Scientist: The target is a plasmid stabilization protein from Mucilaginibacter: MAYTLRYAPTALETFDQVSRQLSERWGDVVVEKFKLRTVKVIEAIKESPFIYQSIASNLNVRKAFIHRNCSLFYEVGETTIEILFFWDNRQEPIL

The starting nanobody, numbered sequentially like the target, is: EVQLVESGGGVVQPGGSLRLSCVASRIIYNIIYMAWYRQTPGNQRDWLATIFIDGDTFYADSVKGRFTVSRDNAKNTVYLQMNSLRPEDTALYYCRDNSGSYWGQGTLVTVSS

Modelled complex:
């Protein structure tokens, strides 16, 4: 059964926020790594939704490490995968 | 369900150019990136180029300088401009966004004399 991949509005907002923060603090090279790895991580999730570890507070929510400073959070439902937000690992997740 | 449709493939001589298009079947609102891939028989699909929602572009070394990816947000369309084509560029070309779960049929590019 194929999953439908969807993006929460917060996913787009936090992607932009993390990208700007990385550019300001670490420069274009780090942003490039973050963006290229984001593609790899999302493609891996599409192929194997359970490939990344779930978080202790909610077994349906999983955390994918994109870059040593950045993570992606997503939820696997019955027929959907929802990308929830991107997060700088030096800040606490909003969830 | 939203589908991406590739077009613009064809037969071209070495050194020639082609422009591929990747069009969504309907407007896609939640796209972070769109990417181009190609595949030859018996091999894995190779990543070629990606364009992000903010306009940043990235290329594989094998096509850097020859291929250019661009986006027309009004048409929800991504293009791959391929210049200086070589016989090794012969392949099925696919586009994919961050939401799609399946590969489409692709568009065939043949570079031969």
């Amino acid at each position: 059964m194929a999953y439908t991949l969807r993006y929460a509005p917060t996913a787009l907002e936090t992607f932009d926020q993390v990208s700007r923060q990385l550019s300001e603090r670490w420069g274009d090279v780090v942003v490039e790594k973050f963006k290229l790895r984001t593609v790899k991580v999302i493609e891996a999730i599409k192929e194997s939704p359970f490939i990344y570890q779930s978080i202790a507070s909610n077994l349906n929510v999983r955390k994918a490490f994109i870059h040593r400073n950045c993570s992606l959070f997503y939820e696997v439902g019955e027929t959907t995968i929802e990308i929830l937000f991107f997060w700088d690992n030096r800040q606490e997740p909003i969830l | 369900e939203v589908q991406l449709v590739e077009s613009g493939g064809g037969v071209v001589q070495p050194g020639g150019s082609l422009r591929l298009s990747c069009v969504a079947s309907r407007i896609i609102y939640n796209i972070i990136y769109m990417a181009w891939y190609r595949q030859t028989p018996g091999n894995q699909r190779d990543w070629l180029a990606t364009i992000f929602i903010d306009g940043d572009t990235f290329y594989a070394d094998s096509v850097k300088g020859r291929f250019t990816v661009s986006r027309d947000n009004a048409k929800n369309t991504v293009y791959l401009q391929m210049n200086s084509l070589r016989p090794e560029d012969t392949a099925l070309y696919y586009c994919r966004d961050n939401s799609g779960s399946y590969w489409g049929q692709g568009t065939l590019v043949t570079v031969s004399s």

Colleague: Every structure and binding outcome here is computed, and none is measured.

Scientist: The first step is F52I/D54P, in the nanobody's CDR2. What happens?

Colleague: F52 rests against target F15, K35 and V39, and D54 forms a salt bridge with that same lysine. Computed binding goes down sharply, and no reliable complex emerges. Shrinking the ring and removing the charge may both weaken the hold around target K35.

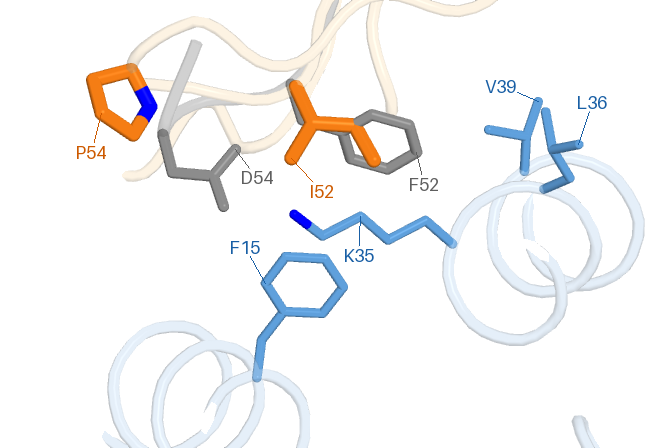
F52I/D54P overlaid on the earlier pose near target F15, K35 and V39, with old side chains gray, new ones orange and target residues blue. Throughout, dashed lines are the polar contacts of just the one model drawn; only those that persist from model to model count as bonds in the text.

Scientist: What about N30M/Y33E, in CDR1?

Colleague: N30 touches target Y7 and L12 and hydrogen-bonds to the Y7 backbone. Y33 covers target V39 and I42 and hydrogen-bonds to E43. The pair is predicted to be very damaging, leaving the pose uncertain. Plausibly, glutamate suits neither that greasy patch nor the acid beside it, and methionine cannot supply asparagine's side-chain hydrogen bonds.

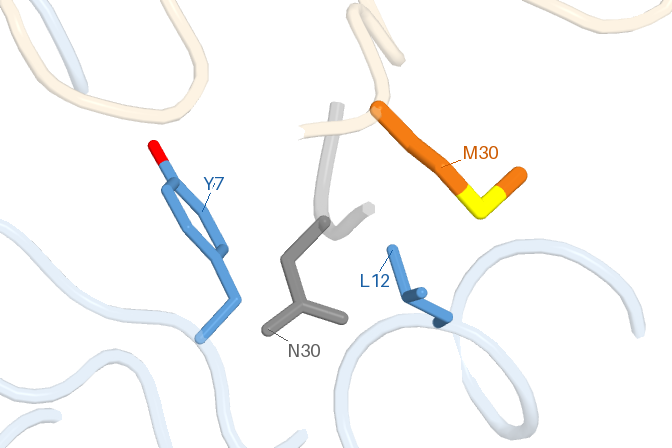
N30M overlaid on the earlier pose beside target Y7 and L12.

Scientist: And F52R/Y102N?

Colleague: F52 has its patch around target F15, while Y102, in CDR3, leans on target A2. Predicted affinity decreases steeply, with no dependable pose. Arginine would bring positive charge to a largely nonpolar spot next to target K35, though losing the tyrosine could also matter.

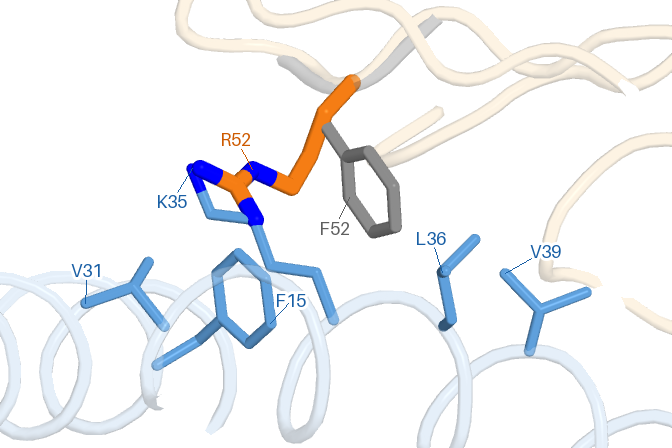
F52R overlaid on the earlier pose among target F15, K35 and V39.

Scientist: How does N98R/S99A fare, in CDR3?

Colleague: N98 lies against target Y7, hydrogen-bonding through both backbone and side chain. S99 only grazes target L5, Y7 and K46. This variant badly underperforms in silico and cannot be placed confidently. Arginine may be too long for the space, and too positive so near target K46.

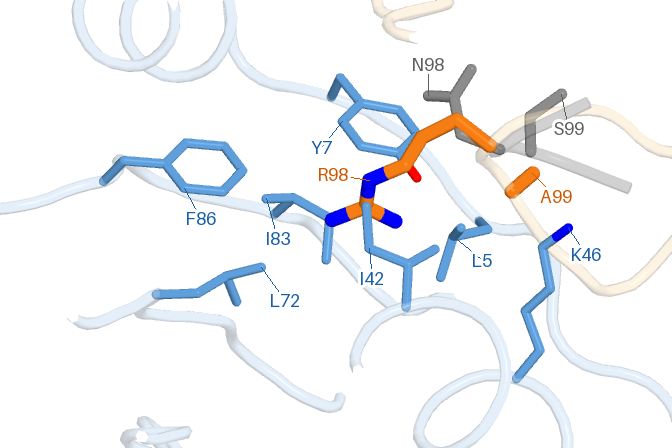
N98R/S99A overlaid on the earlier pose near target L5, Y7, I42 and K46.

Scientist: Next is F52W/R96H.

Colleague: Along with F52, that changes R96 in CDR3, which salt-bridges target E43 but also sits near the like-charged K46. It is expected to reduce affinity greatly, and the binding mode is unresolved. Tryptophan may overfill the phenylalanine's place, while the shorter, mostly neutral histidine would struggle to keep the bridge.

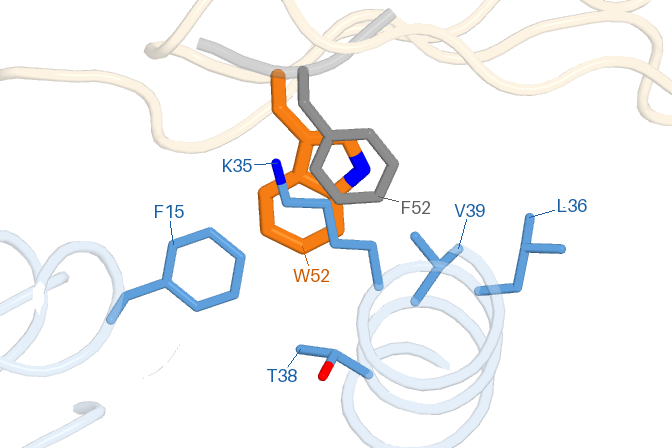
F52W beside target F15, K35, T38 and V39.

Scientist: What does Y29F/N30E/I32L do to CDR1?

Colleague: Y29 just brushes target L12, N30 bonds to the target's Y7 backbone, and I32 nestles among target Y7, L12, F15 and F86. Computed binding drops a long way, without a trustworthy pose. Glutamate might be too long for position 30, but three simultaneous edits leave the cause open.

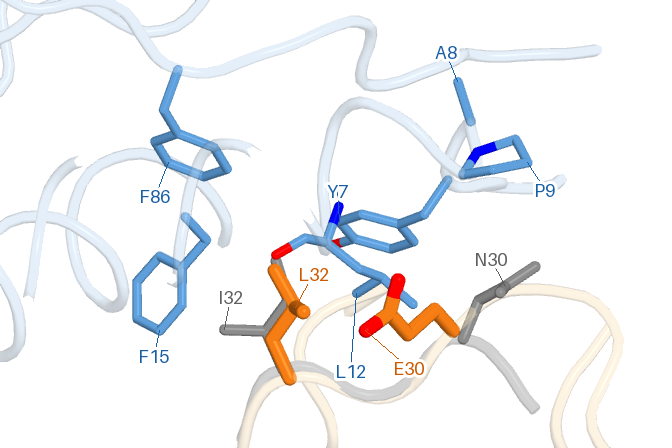
I32L/N30E overlaid on the earlier pose near target Y7, L12, F15 and F86.

Scientist: And D54I/F58Y/R96H?

Colleague: D54 and R96 pair with target K35 and E43 respectively, and F58, in CDR2, lies across target E32, K35 and L36. Predicted affinity decreases, and the pose is again doubtful. Giving up two salt bridges is a reasonable suspect, and the added hydroxyl cannot be judged separately.

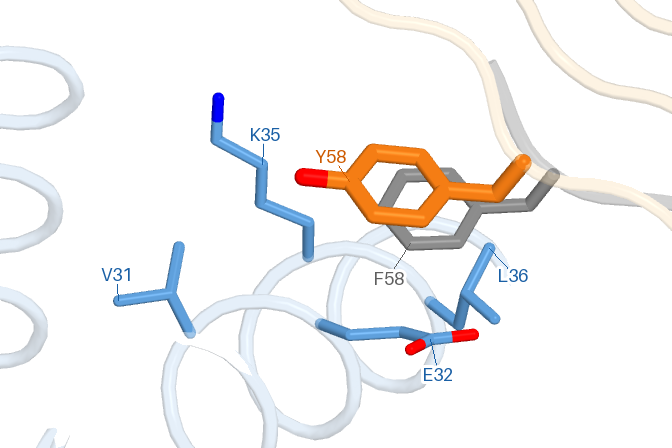
F58Y next to target E32, K35 and L36.

Scientist: Now D54N/D56G/G100V.

Colleague: Both CDR2 aspartates salt-bridge target K35, and the backbone of G100, in CDR3, hydrogen-bonds to target K46. The variant underperforms heavily in silico, with no convincing complex. Removing both acids leaves target K35 without a charged partner on that loop, which may be the cost.

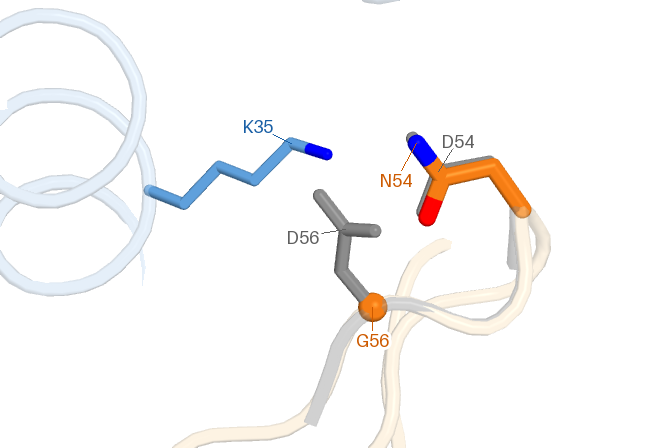
D54N/D56G overlaid on the earlier pose around target K35.

Scientist: What comes of D56S/N98S?

Colleague: D56 is one of those two partners for target K35, and N98 sits on target Y7. Computed binding goes up strongly, making this the running best. S56 hydrogen-bonds to the lysine, while S98 keeps the packing and backbone bond to target Y7 but loses the side-chain bond. Elsewhere, binder S99 gains hydrogen bonds to the target's L5 backbone, one of them backbone to backbone, and binder E1 bonds to target T4. The smaller residue at 98 may let CDR3 settle against the target's strand, though neither edit is tested alone.

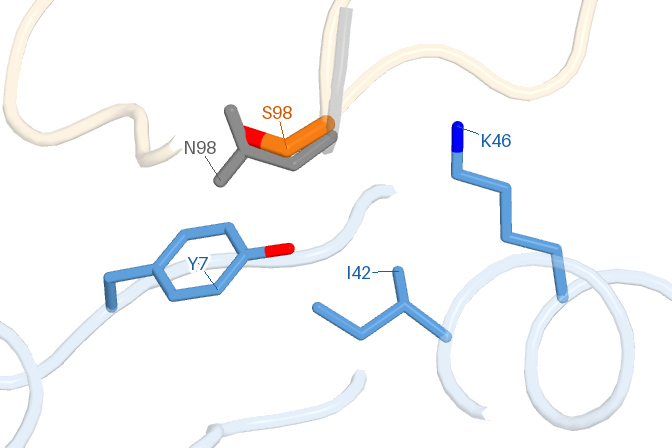
N98S near target Y7, I42 and K46.

Scientist: Starting from that design, what about D97F/S98R?

Colleague: These CDR3 residues make backbone hydrogen bonds, D97 to target K46 and S98 to target Y7. The change is predicted to be highly damaging, and no pose is credible. Two bulky side chains probably crowd the loop away from the target, and arginine at 98 has now featured in two poor variants.

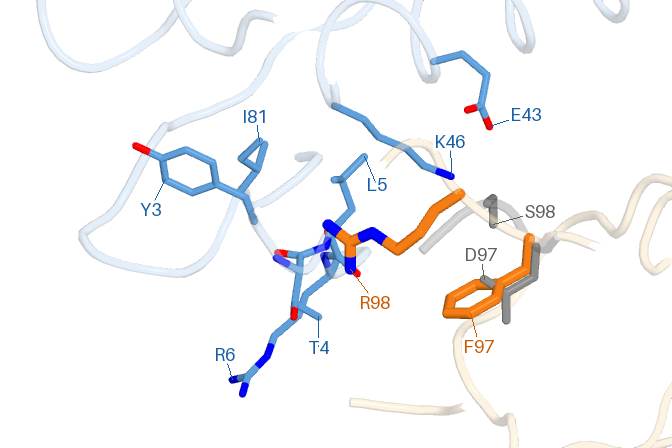
S98R/D97F overlaid on the earlier pose near target L5, R6, E43 and K46.

Scientist: And I32L/S99N?

Colleague: I32 contacts target Y7, L12, F15 and F86, and S99 holds the target's L5 backbone. Predicted affinity increases, so both edits join the running best. N99 preserves the bonds to target L5 and adds packing on Y7, while L32 touches just target Y7 and F15. The asparagine's extra contact could explain the gain, though leucine may contribute. Evidently I32L, also part of the earlier CDR1 triple, can be accommodated.

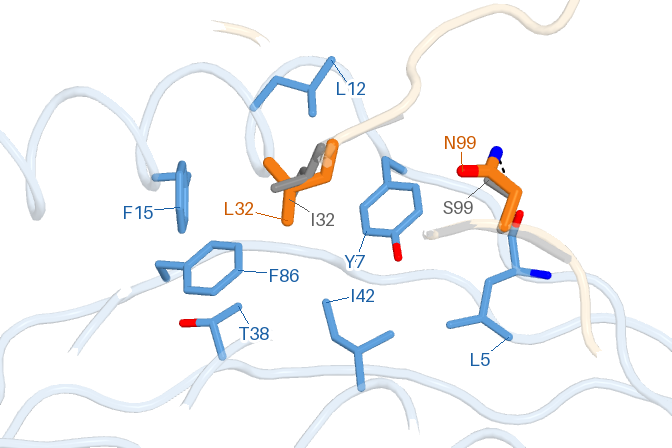
I32L/S99N among target L5, Y7, L12, F15 and F86.

Scientist: How about S56Y/G100P?

Colleague: S56 hydrogen-bonds to target K35, and the G100 backbone to target K46. Computed binding falls markedly, and the placement is unreliable. Proline could force CDR3 into an unsuitable shape, or tyrosine could be too large beside target K35.

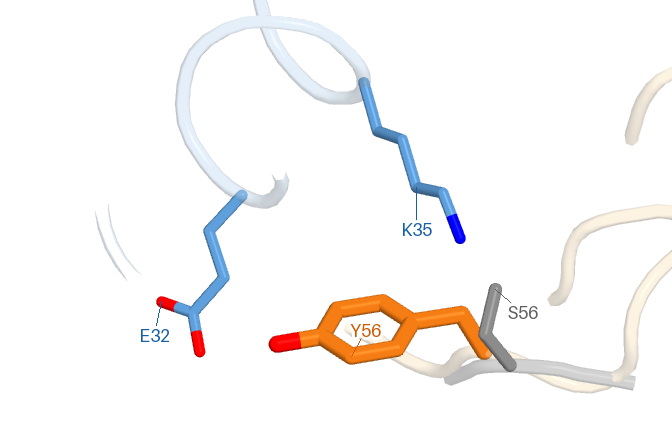
S56Y beside target E32 and K35.

Scientist: Then F52I/G100W?

Colleague: F52 still meets target F15, K35 and V39, and G100 meets target K46. This is expected to reduce affinity severely, with no well-defined complex. Every replacement of F52 has accompanied a large loss, suggesting a close fit for phenylalanine. Each came with another edit, however, and here tryptophan could obstruct CDR3.

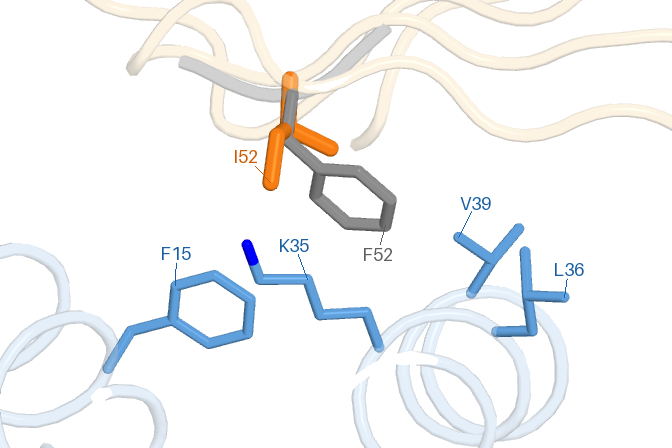
F52I overlaid on the earlier pose near target F15, K35, L36 and V39.

Scientist: What follows from L32V/S98E?

Colleague: Both binder residues press on target Y7, and L32 also reaches target F15. The variant falls far behind the running best in silico, its pose unsettled. Valine may be too short to fill the hydrophobic patch, and glutamate, like arginine, may need more room than position 98 offers.

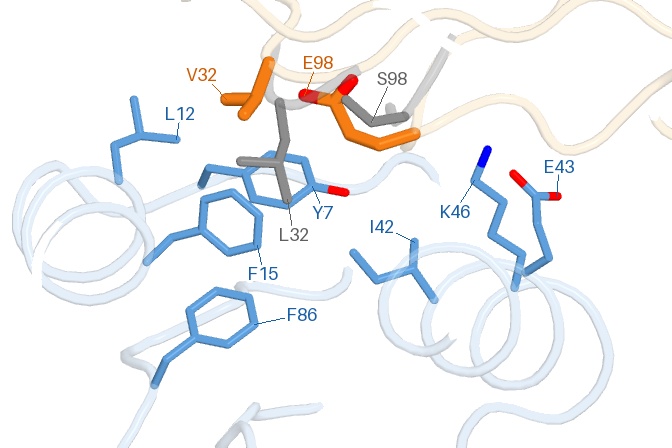
S98E/L32V overlaid on the earlier pose near target Y7, F15, I42 and K46.

Scientist: And F58W/N99K?

Colleague: F58 spans target E32, K35 and L36, while N99 bonds to the target's L5 backbone and touches Y7. Predicted affinity decreases substantially. W58 keeps the same neighbors and K99 still touches target Y7, but the hydrogen bonds to L5 vanish, and binder N30 loses contact with target L12. That points toward disrupted strand pairing, without clearing the tryptophan.

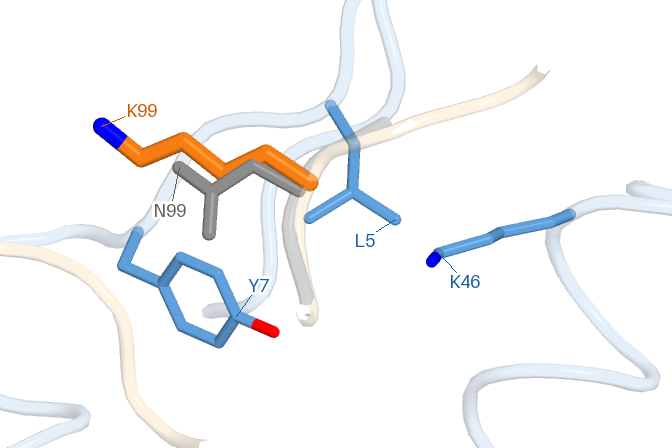
N99K near target L5, Y7 and K46.

Scientist: What about Y33F/R96K?

Colleague: Both binder residues engage target E43, Y33 by a hydrogen bond and R96 by packing and a salt bridge. Computed binding goes down a great deal. F33 still covers target V39 and I42 but lacks the bonding hydroxyl. K96 keeps the bridge and remains near target K46, yet loses the packing. Binder S98 gains hydrogen bonds to target Y7 and K46, apparently too little to offset a looser grip on E43.

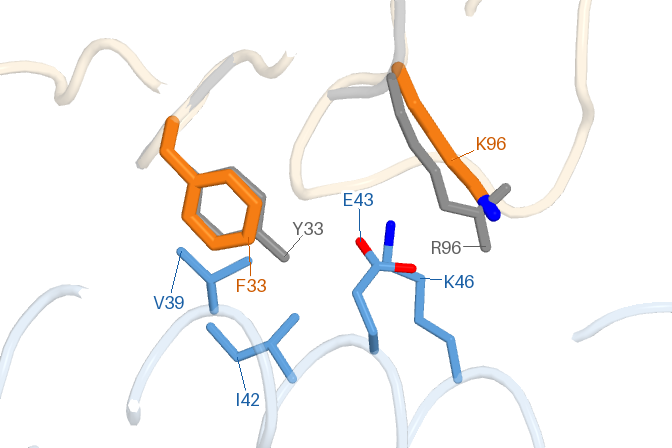
Y33F/R96K facing target V39, I42, E43 and K46.

Scientist: Next comes N30D/I53F/G100T.

Colleague: In the running best, N30 and the CDR2 residue I53 both touch target L12, and the G100 backbone bonds to target K46. The trio is predicted to be advantageous and is carried forward. D30 salt-bridges target R6, packs against R6 and Y7, and hydrogen-bonds to the Y7 backbone. F53 extends across target L12, F15 and D16, and T100 retains the bond to target K46. A short, well-placed acid and broader aromatic packing are likely contributors, though their shares are unknown.

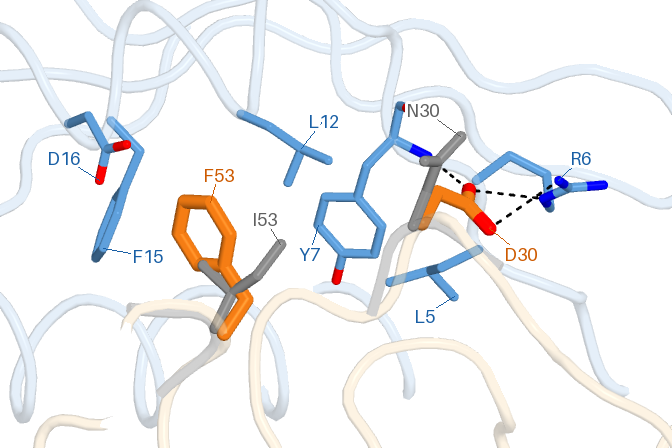
N30D/I53F near target R6, Y7, L12, F15 and D16.

Scientist: And F58N/S101G?

Colleague: F58 lies over target E32, K35 and L36, and S101, in CDR3, hydrogen-bonds to the target's Y3 backbone. The variant underperforms by a wide margin in silico, with no secure pose. Asparagine offers much less nonpolar surface, and glycine removes a hydroxyl and loosens the loop, so either could be responsible.

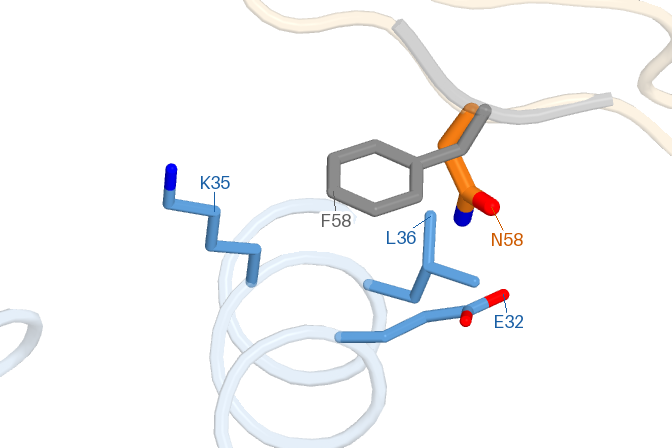
F58N overlaid on the earlier pose near target E32, K35 and L36.

Scientist: Which design is best overall?

Colleague: The one carrying N30D/I32L/I53F/D56S/N98S/S99N/G100T, which far outperforms the start in silico and has a confidently modelled interface: EVQLVESGGGVVQPGGSLRLSCVASRIIYDILYMAWYRQTPGNQRDWLATIFFDGSTFYADSVKGRFTVSRDNAKNTVYLQMNSLRPEDTALYYCRDSNTSYWGQGTLVTVSS

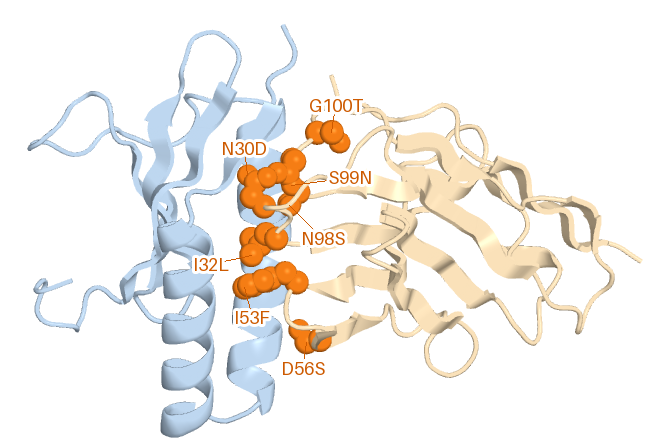
The final complex, with the target pale blue, the binder pale orange and side chains that differ from the start as orange spheres.

Scientist: So what does this target want from a binder?

Colleague: The predictions favor hydrophobic cover over its helices and hydrogen bonds along its first strand. On the binder, that means leucine at 32 against target Y7, L12 and F15, phenylalanines at 52 and 53 around target F15, and F58 with framework W47 on target L36. Binder Y33 supplies both a ring for target V39 and I42 and a hydroxyl for E43.

The favored charge pairs are binder D30 with target R6, binder D54 with target K35, and binder R96 with target E43, although the last two also sit near like charges, target D16 and K46 respectively. Serine suffices at binder position 56. In CDR3, compact polar residues at 98 to 101 suit the backbone bonds to target Y3, L5, Y7 and K46.

The predictions argue against long charged residues at binder positions 98 and 99, tryptophan or proline at 100, replacing F52 or F58, and weakening the contacts to target E43 or stripping both acids from around K35. Since the edits always come in combinations, each of these preferences remains an inference.